# Mutational analysis of a minibinder against ribosomal protein uL18

The target is the large ribosomal subunit protein uL18.

Target sequence: MSTTAIKRESRLKRKRRIRKKLSGTPERPRLSVFRSSRHIYAQIVDDISGHTLIAASSLEKTSKEQNDLKNNVAMARFVGKLVGERAVEKGIQSVVFDRNGFLYHGRVRAVSEGAREAGLIF

Starting binder sequence: GPSEGEMPFRFEISKSLSKDEAKAKALEQFKEVMPEFAGNVNVKRITAEDEIINGRPRWVVLLPVRTD

Computed backbone of the complex, before any changes:
């Protein structure tokens, strides 16, 4: 193995990412959003126990069956509503919203709006 | 179609676990909340990176989930 390949790999791995984020509790778990170019998901996390309690995504059959969703923002709102409905069914009333480094507009904002439509408070 | 790729699902796991244990834990959590997609995880491409979150070291585990 060449010394140059080893040095390059080591250099790429030296930069440790440092993040400060909102932390969820069992009483107010963290609603986190992640998006790619084609899909979006949301998860609700209890950061004390380290467990993801609820998730929903644009990949699911229920999301894909929404024939009237014309764009990614509408799909994101539906995913937000879906994760919110699941949370309410499990007795979760209140969350802290974590945009996970994304700007609060477009699809990320739509997820929060959908979750509020389902009854989540934040 | 336009959904041939993989979508990463992200989990933050305690550094009290080894890297391999953290990957297994994240997979377990994913199966609990997204059971429909348990078979869609590309287990050979699961990654775990060491990050500091709120002043604490964490494994950030990414599960690549096939979208079709």
């Amino acid at each position: 193995m060449s010394t140059t390949a080893i040095k390059r790999e080591s250099r790429l791995k030296r930069k440790r990412r440092i993040r400060k984020k909102l932390s969820g509790t069992p009483e107010r778990p963290r609603l986190s959003v992640f998006r790619s170019s084609r899909h979006i998901y949301a998860q609700i996390v209890d950061d004390i126990s380290g467990h993801t309690l609820i998730a929903a995504s644009s990949l699911e059959k229920t999301s894909k069956e929404q024939n009237d969703l014309k764009n990614n923002v509408a799909m994101a709102r539906f995913v937000g509503k879906l994760v919110g409905e699941r949370a309410v069914e499990k007795g979760i009333q209140s969350v802290v919203f974590d945009r996970n480094g994304f700007l609060y507009h477009g699809r990320v904002r739509a997820v929060s709006e959908g979750a509020r439509e389902a009854g989540l408070i934040f | 179609g336009p959904s041939e790729g993989e979508m990463p699902f992200r989990f933050e796991i305690s550094k009290s676990l080894s890297k391999d244990e953290a990957k297994a834990k994240a997979l377990e959590q994913f199966k609990e909340v997204m059971p429909e997609f348990a078979g869609n995880v590309n287990v050979k491409r699961i990654t775990a990176e060491d990050e500091i979150i709120n002043g604490r070291p964490r494994w950030v585990v990414l599960l690549p989930v096939r979208t079709d």

All structures and binding outcomes are computational predictions rather than measurements.

## 1. Mutant N40→R

The binder bearing N40→R is predicted to perform like the baseline, the best design so far (here, the starting sequence). Neither side chain makes a stable target contact from this loop, which probably explains the tolerance. Binder V33 loses its contact with target I54, and the mutation is not retained.

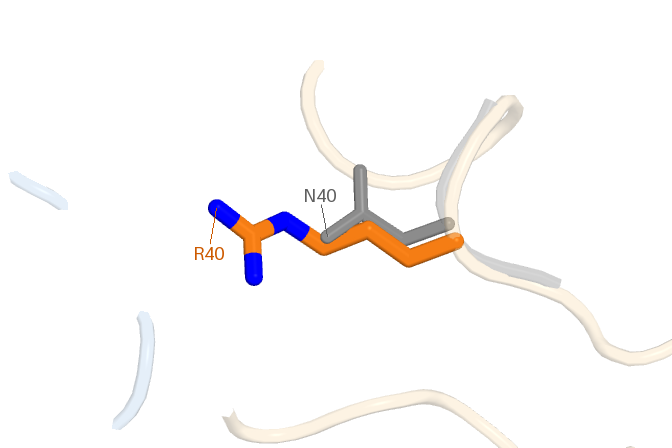
Close-up of N40→R, with no target residue near enough to draw; throughout the close-ups, the old side chain is gray, the new one orange and target residues blue. Here and below, any dashes link polar atoms that lie close in one sampled model; a bond that most other predictions lack is treated as absent in the text.

## 2. Mutant R58→W

Predicted affinity after R58→W is essentially unchanged. The arginine, in the binder's third strand, has no persistent target contact, whereas tryptophan lies against target G50. Binder R56 also gains hydrogen bonds to the backbone of target D47 and I48. These additions bring no clear advantage, and the baseline stands.

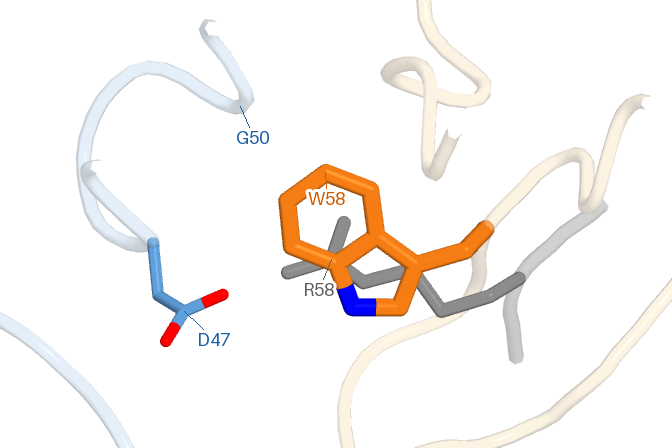
R58→W with target D47 and G50.

## 3. Mutant I53→T

Computed affinity after I53→T falls below that of the baseline. Isoleucine in the binder's second strand rests against target K21, but the smaller, polar threonine loses this contact, and the salt bridge from binder E12 to K21 also disappears. The isoleucine may hold the lysine in position by supporting its aliphatic stem.

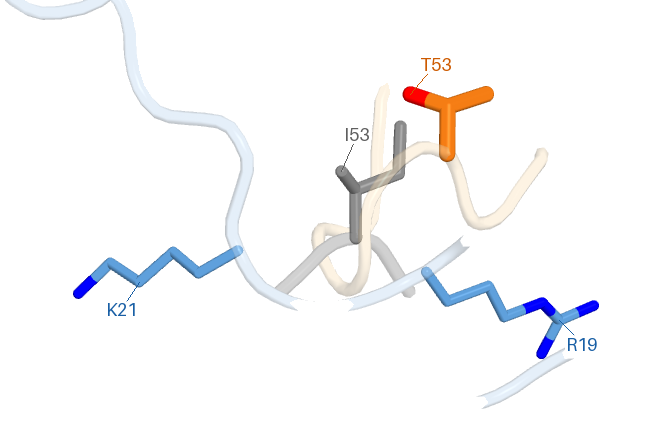
I53→T with target R19 and K21.

## 4. Mutant F9→L

With F9→L, modelled binding holds steady. Leucine in the binder's first strand preserves the phenylalanine's packing against target Y41 and also reaches target F34, although binder P8 and R10 lose their backbone hydrogen bonds to Y41. The gains and losses may offset each other, and an aromatic ring appears dispensable. F9 is kept.

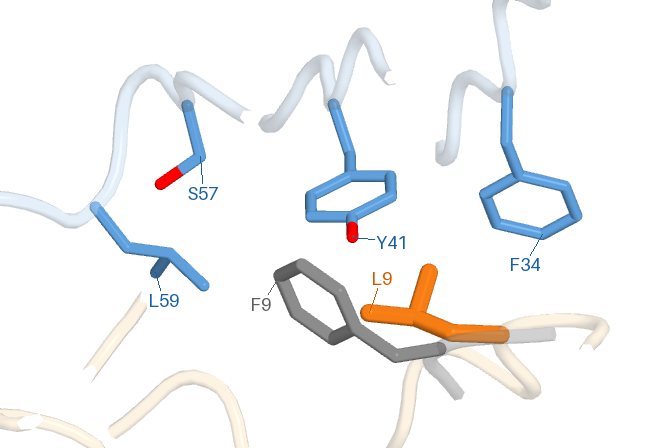
F9→L with target F34, Y41, S57 and L59.

## 5. Mutant Q29→F

Q29→F renders the binder far less potent in the prediction. From the binder's first helix, glutamine hydrogen-bonds to the backbone of target G50 and T52 and leans on target H51. Phenylalanine cannot form these bonds, which may account for the loss. The mutant cannot be placed reliably on the target, so its contacts are unknown.

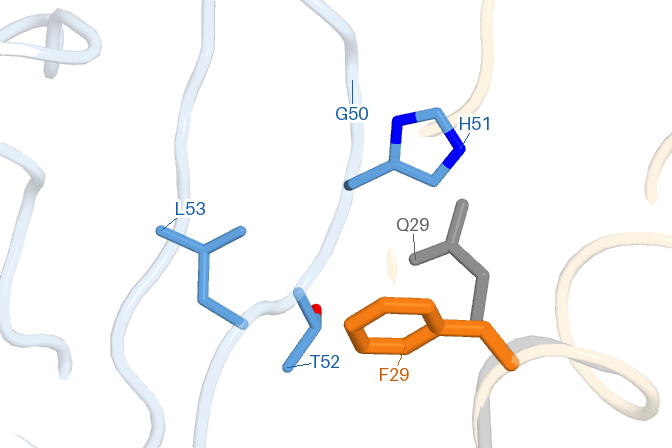
Q29→F superimposed on the baseline pose, with target G50, H51, T52 and L53.

## 6. Mutant E12→Q

The binder bearing E12→Q is predicted to underperform the baseline. Glutamate in the first strand forms salt bridges with target K21 and R30, despite lying near the like-charged target D47. Glutamine hydrogen-bonds to D47 but gives up the salt bridges. Pairing with the basic residues thus seems to matter more than relieving the repulsion.

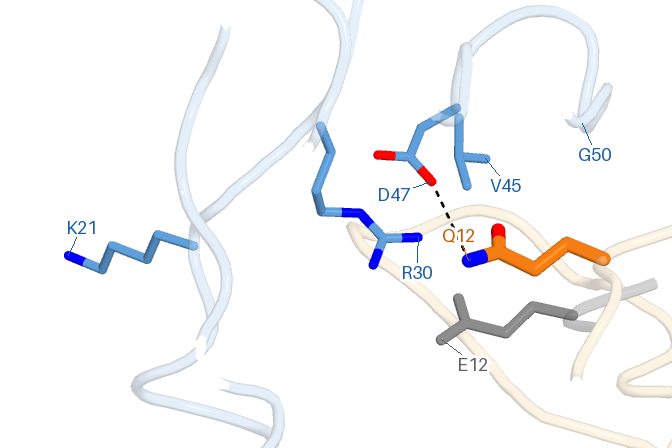
E12→Q with target K21, R30, V45, D47 and G50.

## 7. Mutant P8→Q

Predicted affinity after P8→Q is sharply reduced. Proline in the first strand sits against target F34 and makes a backbone hydrogen bond to target Y41, whereas glutamine only grazes Y41. A new salt bridge between binder E4 and target R38 does not compensate. The rigid, nonpolar ring probably both suits F34 and aligns the backbone.

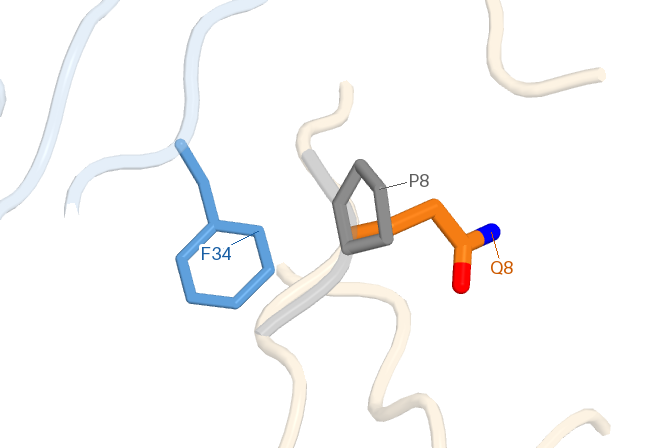
P8→Q with target F34.

## 8. Mutant F37→N

Computed affinity after F37→N stands far above that of the baseline. The phenylalanine, in a binder loop, packs against target L59 and E60. Asparagine instead hydrogen-bonds to the L59 backbone, and binder F9 gains contact with target S57. A small amide may suit this partly polar target loop better than a bulky ring. This mutant becomes the baseline.

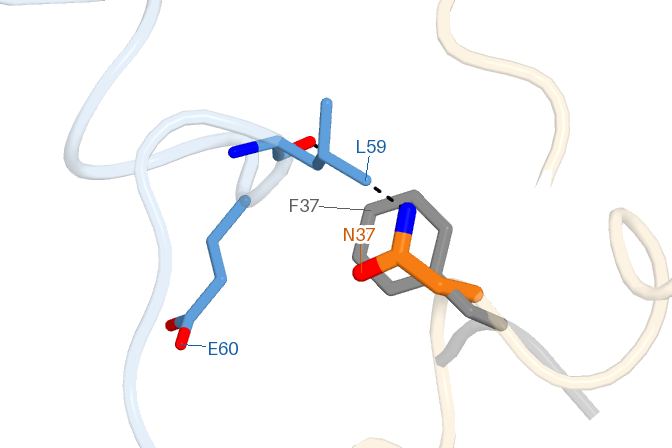
F37→N with target L59 and E60.

## 9. Mutant N40→R with N37 present

With N40→R, modelled binding stays close to the new baseline. The asparagine still has no stable partner, while arginine brings its positive charge near target K64. Binder N37 loses its hydrogen bond, and binder F9 its contacts with target S57 and L59. The contacts do not explain why this costs so little. The mutation is not retained.

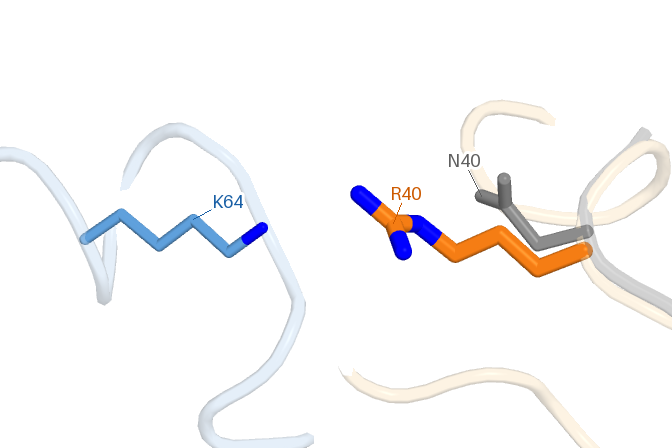
N40→R with target K64.

## 10. Mutant M34→E

M34→E is expected to make the binder less potent. Methionine in this binder loop lies across target A55, A56 and E60. Glutamate hydrogen-bonds to the side chain and backbone of target S57, but abandons the alanines and presses a negative charge against E60. Binder N37 also loses its bond to target L59. Repulsion and poorer nonpolar packing likely outweigh the new bonds.

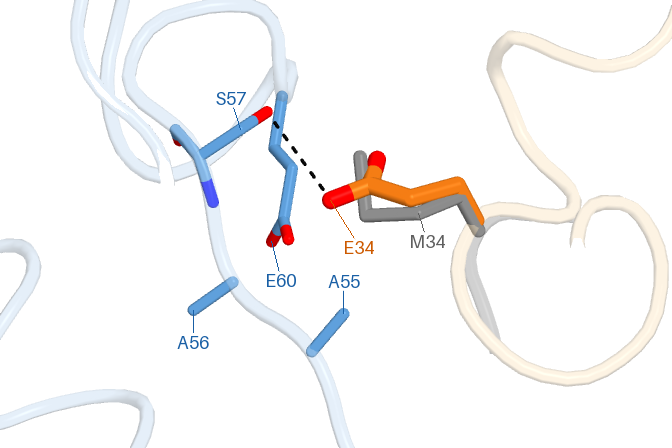
M34→E with target A55, A56, S57 and E60.

## 11. Mutant F9→Y

The binder bearing F9→Y underperforms the baseline in the prediction. Tyrosine keeps the phenylalanine's packing against target Y41, S57 and L59 and adds a hydrogen bond to S57, so the contacts alone do not explain the decline. Since leucine is tolerated in mutant 4, the site may prefer a nonpolar side chain, with the hydroxyl costing more to bury than its bond returns.

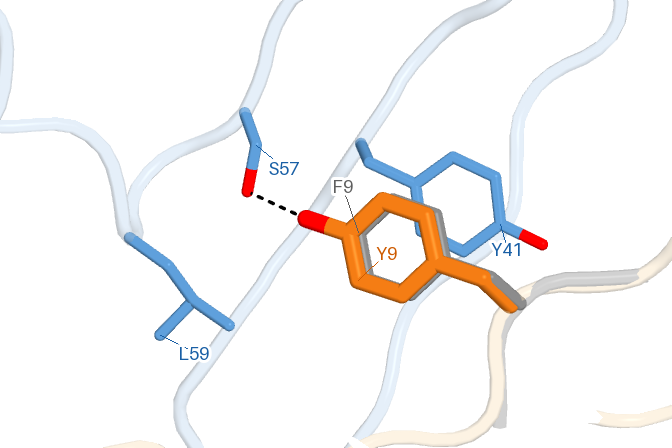
F9→Y with target Y41, S57 and L59.

## 12. Mutant R58→W with N37 present

Predicted affinity after R58→W is improved. Arginine only brushes target D47, whereas tryptophan settles against target G50, where the absence of a side chain leaves room for a flat ring. Binder R56 again bonds to the backbone of target D47 and I48. The same gains are neutral in mutant 2, so the benefit appears to depend on F37→N, for reasons the contacts do not reveal. The baseline now carries F37→N and R58→W.

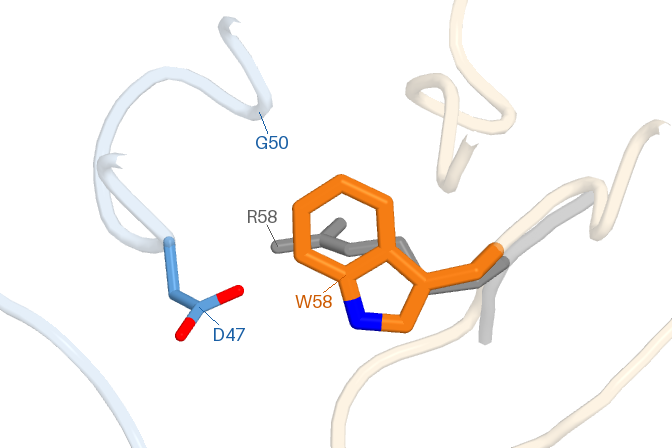
R58→W with target D47 and G50.

## 13. Mutant Q29→L

Computed affinity after Q29→L lies far below that of the baseline. Leucine makes only glancing contact with target G50 and H51 and cannot reproduce the glutamine's hydrogen bonds to the backbone of target G50 and T52. Because leucine is close to glutamine in size, this result and mutant 5 together implicate loss of the amide more than added bulk.

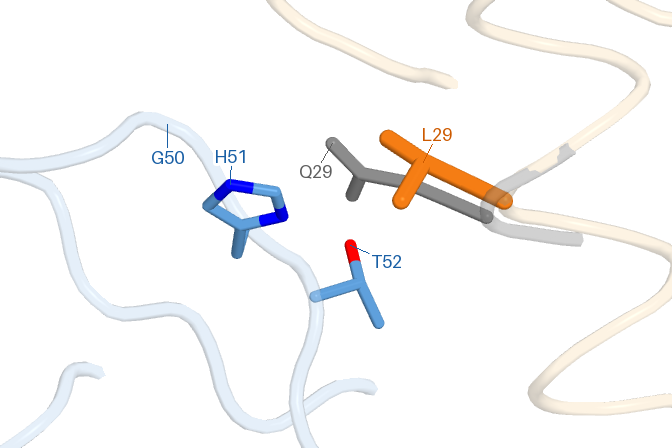
Q29→L with target G50, H51 and T52.

## 14. Mutant M34→E with N37 and W58 present

With M34→E, modelled binding deteriorates relative to the baseline. Methionine here covers target A55, A56, S57 and E60. As in mutant 10, glutamate bonds to S57 but leaves the alanines and crowds the acidic E60, while binder N37 loses its hydrogen bond. The repeated result supports an uncharged, nonpolar residue at this position.

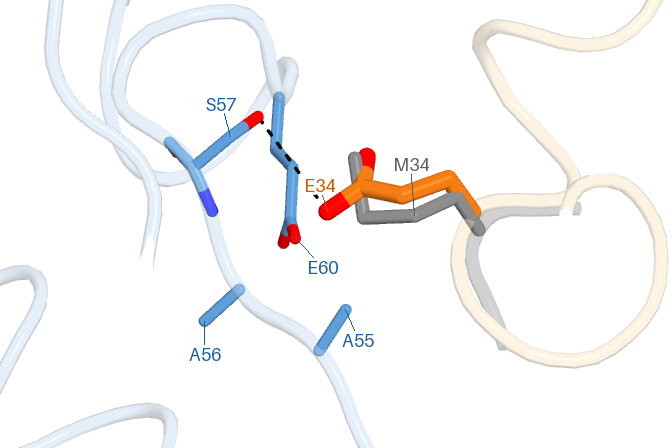
M34→E with target A55, A56, S57 and E60.

## 15. Mutant E12→D

E12→D renders the binder much less potent in the model. Aspartate keeps the charge but forms no lasting target contact, forfeiting the salt bridges to target K21 and R30. The binder also shifts on the target, and its M7 leaves target R35, H39 and I40. Aspartate is a methylene shorter, so together with mutant 6 this suggests that the position needs both charge and reach.

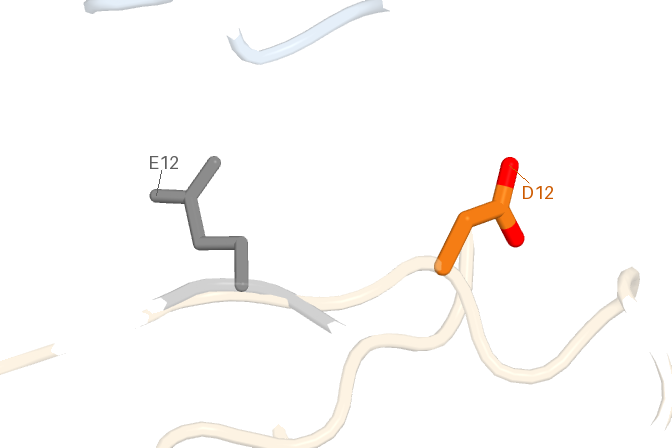
E12→D with the baseline binder superimposed on the mutant's pose and no target residue near enough to draw.

## 16. Mutant S16→A

The binder bearing S16→A is predicted to fall well short of the baseline. Neither residue makes steady contact with the target from this loop, yet the pose changes, again separating binder M7 from target R35, H39 and I40. Local contacts offer no explanation, though the serine hydroxyl may help shape the binder's own loop.

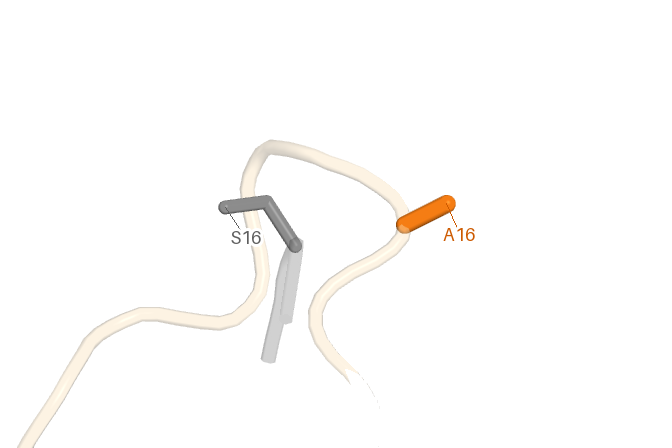
S16→A, with no target residue near enough to draw.

## Final design and interface preferences

The best design is mutant 12, which combines F37→N and R58→W. It has a confidently modelled interface and is predicted to bind far better than the starting sequence.

Final binder sequence: GPSEGEMPFRFEISKSLSKDEAKAKALEQFKEVMPENAGNVNVKRITAEDEIINGRPWWVVLLPVRTD

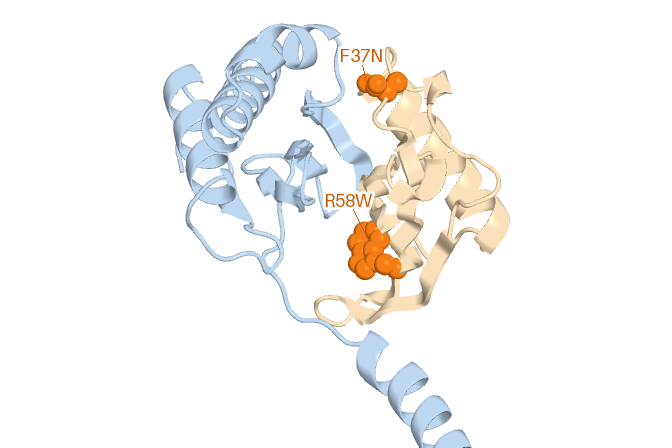
The final complex, with the target in pale blue, the binder in pale orange and the mutated side chains as orange spheres.

The predictions favor a binder that pairs its backbone with the target's, through binder P8 and R10 at target Y41 and Q43, and binder I52 and N54 at target R17, R19 and K21. Nonpolar side chains accompany this pairing. On the binder, the preferred residues are proline at 8 against target F34, phenylalanine or leucine at 9 against target Y41, isoleucine at 53 against target K21, and methionine at 34 over target A55 and A56. Binder M7 and V33 add further packing but are not mutated here.

The favored polar contacts are specific. Binder position 12 calls for glutamate to reach target K21 and R30, position 29 for glutamine to engage the backbone of target G50 and T52, and position 37 for asparagine beside the target L59 backbone. With N37 in place, tryptophan at binder position 58 is favored against target G50.

The predictions argue against neutralizing or shortening binder E12, making binder Q29 hydrophobic, introducing the polar replacements tried at binder positions 8, 9 and 53, and placing an acid at binder position 34 beside target E60. Binder position 40 tolerates arginine without benefit, whereas S16 is best preserved even though it lacks a stable target contact.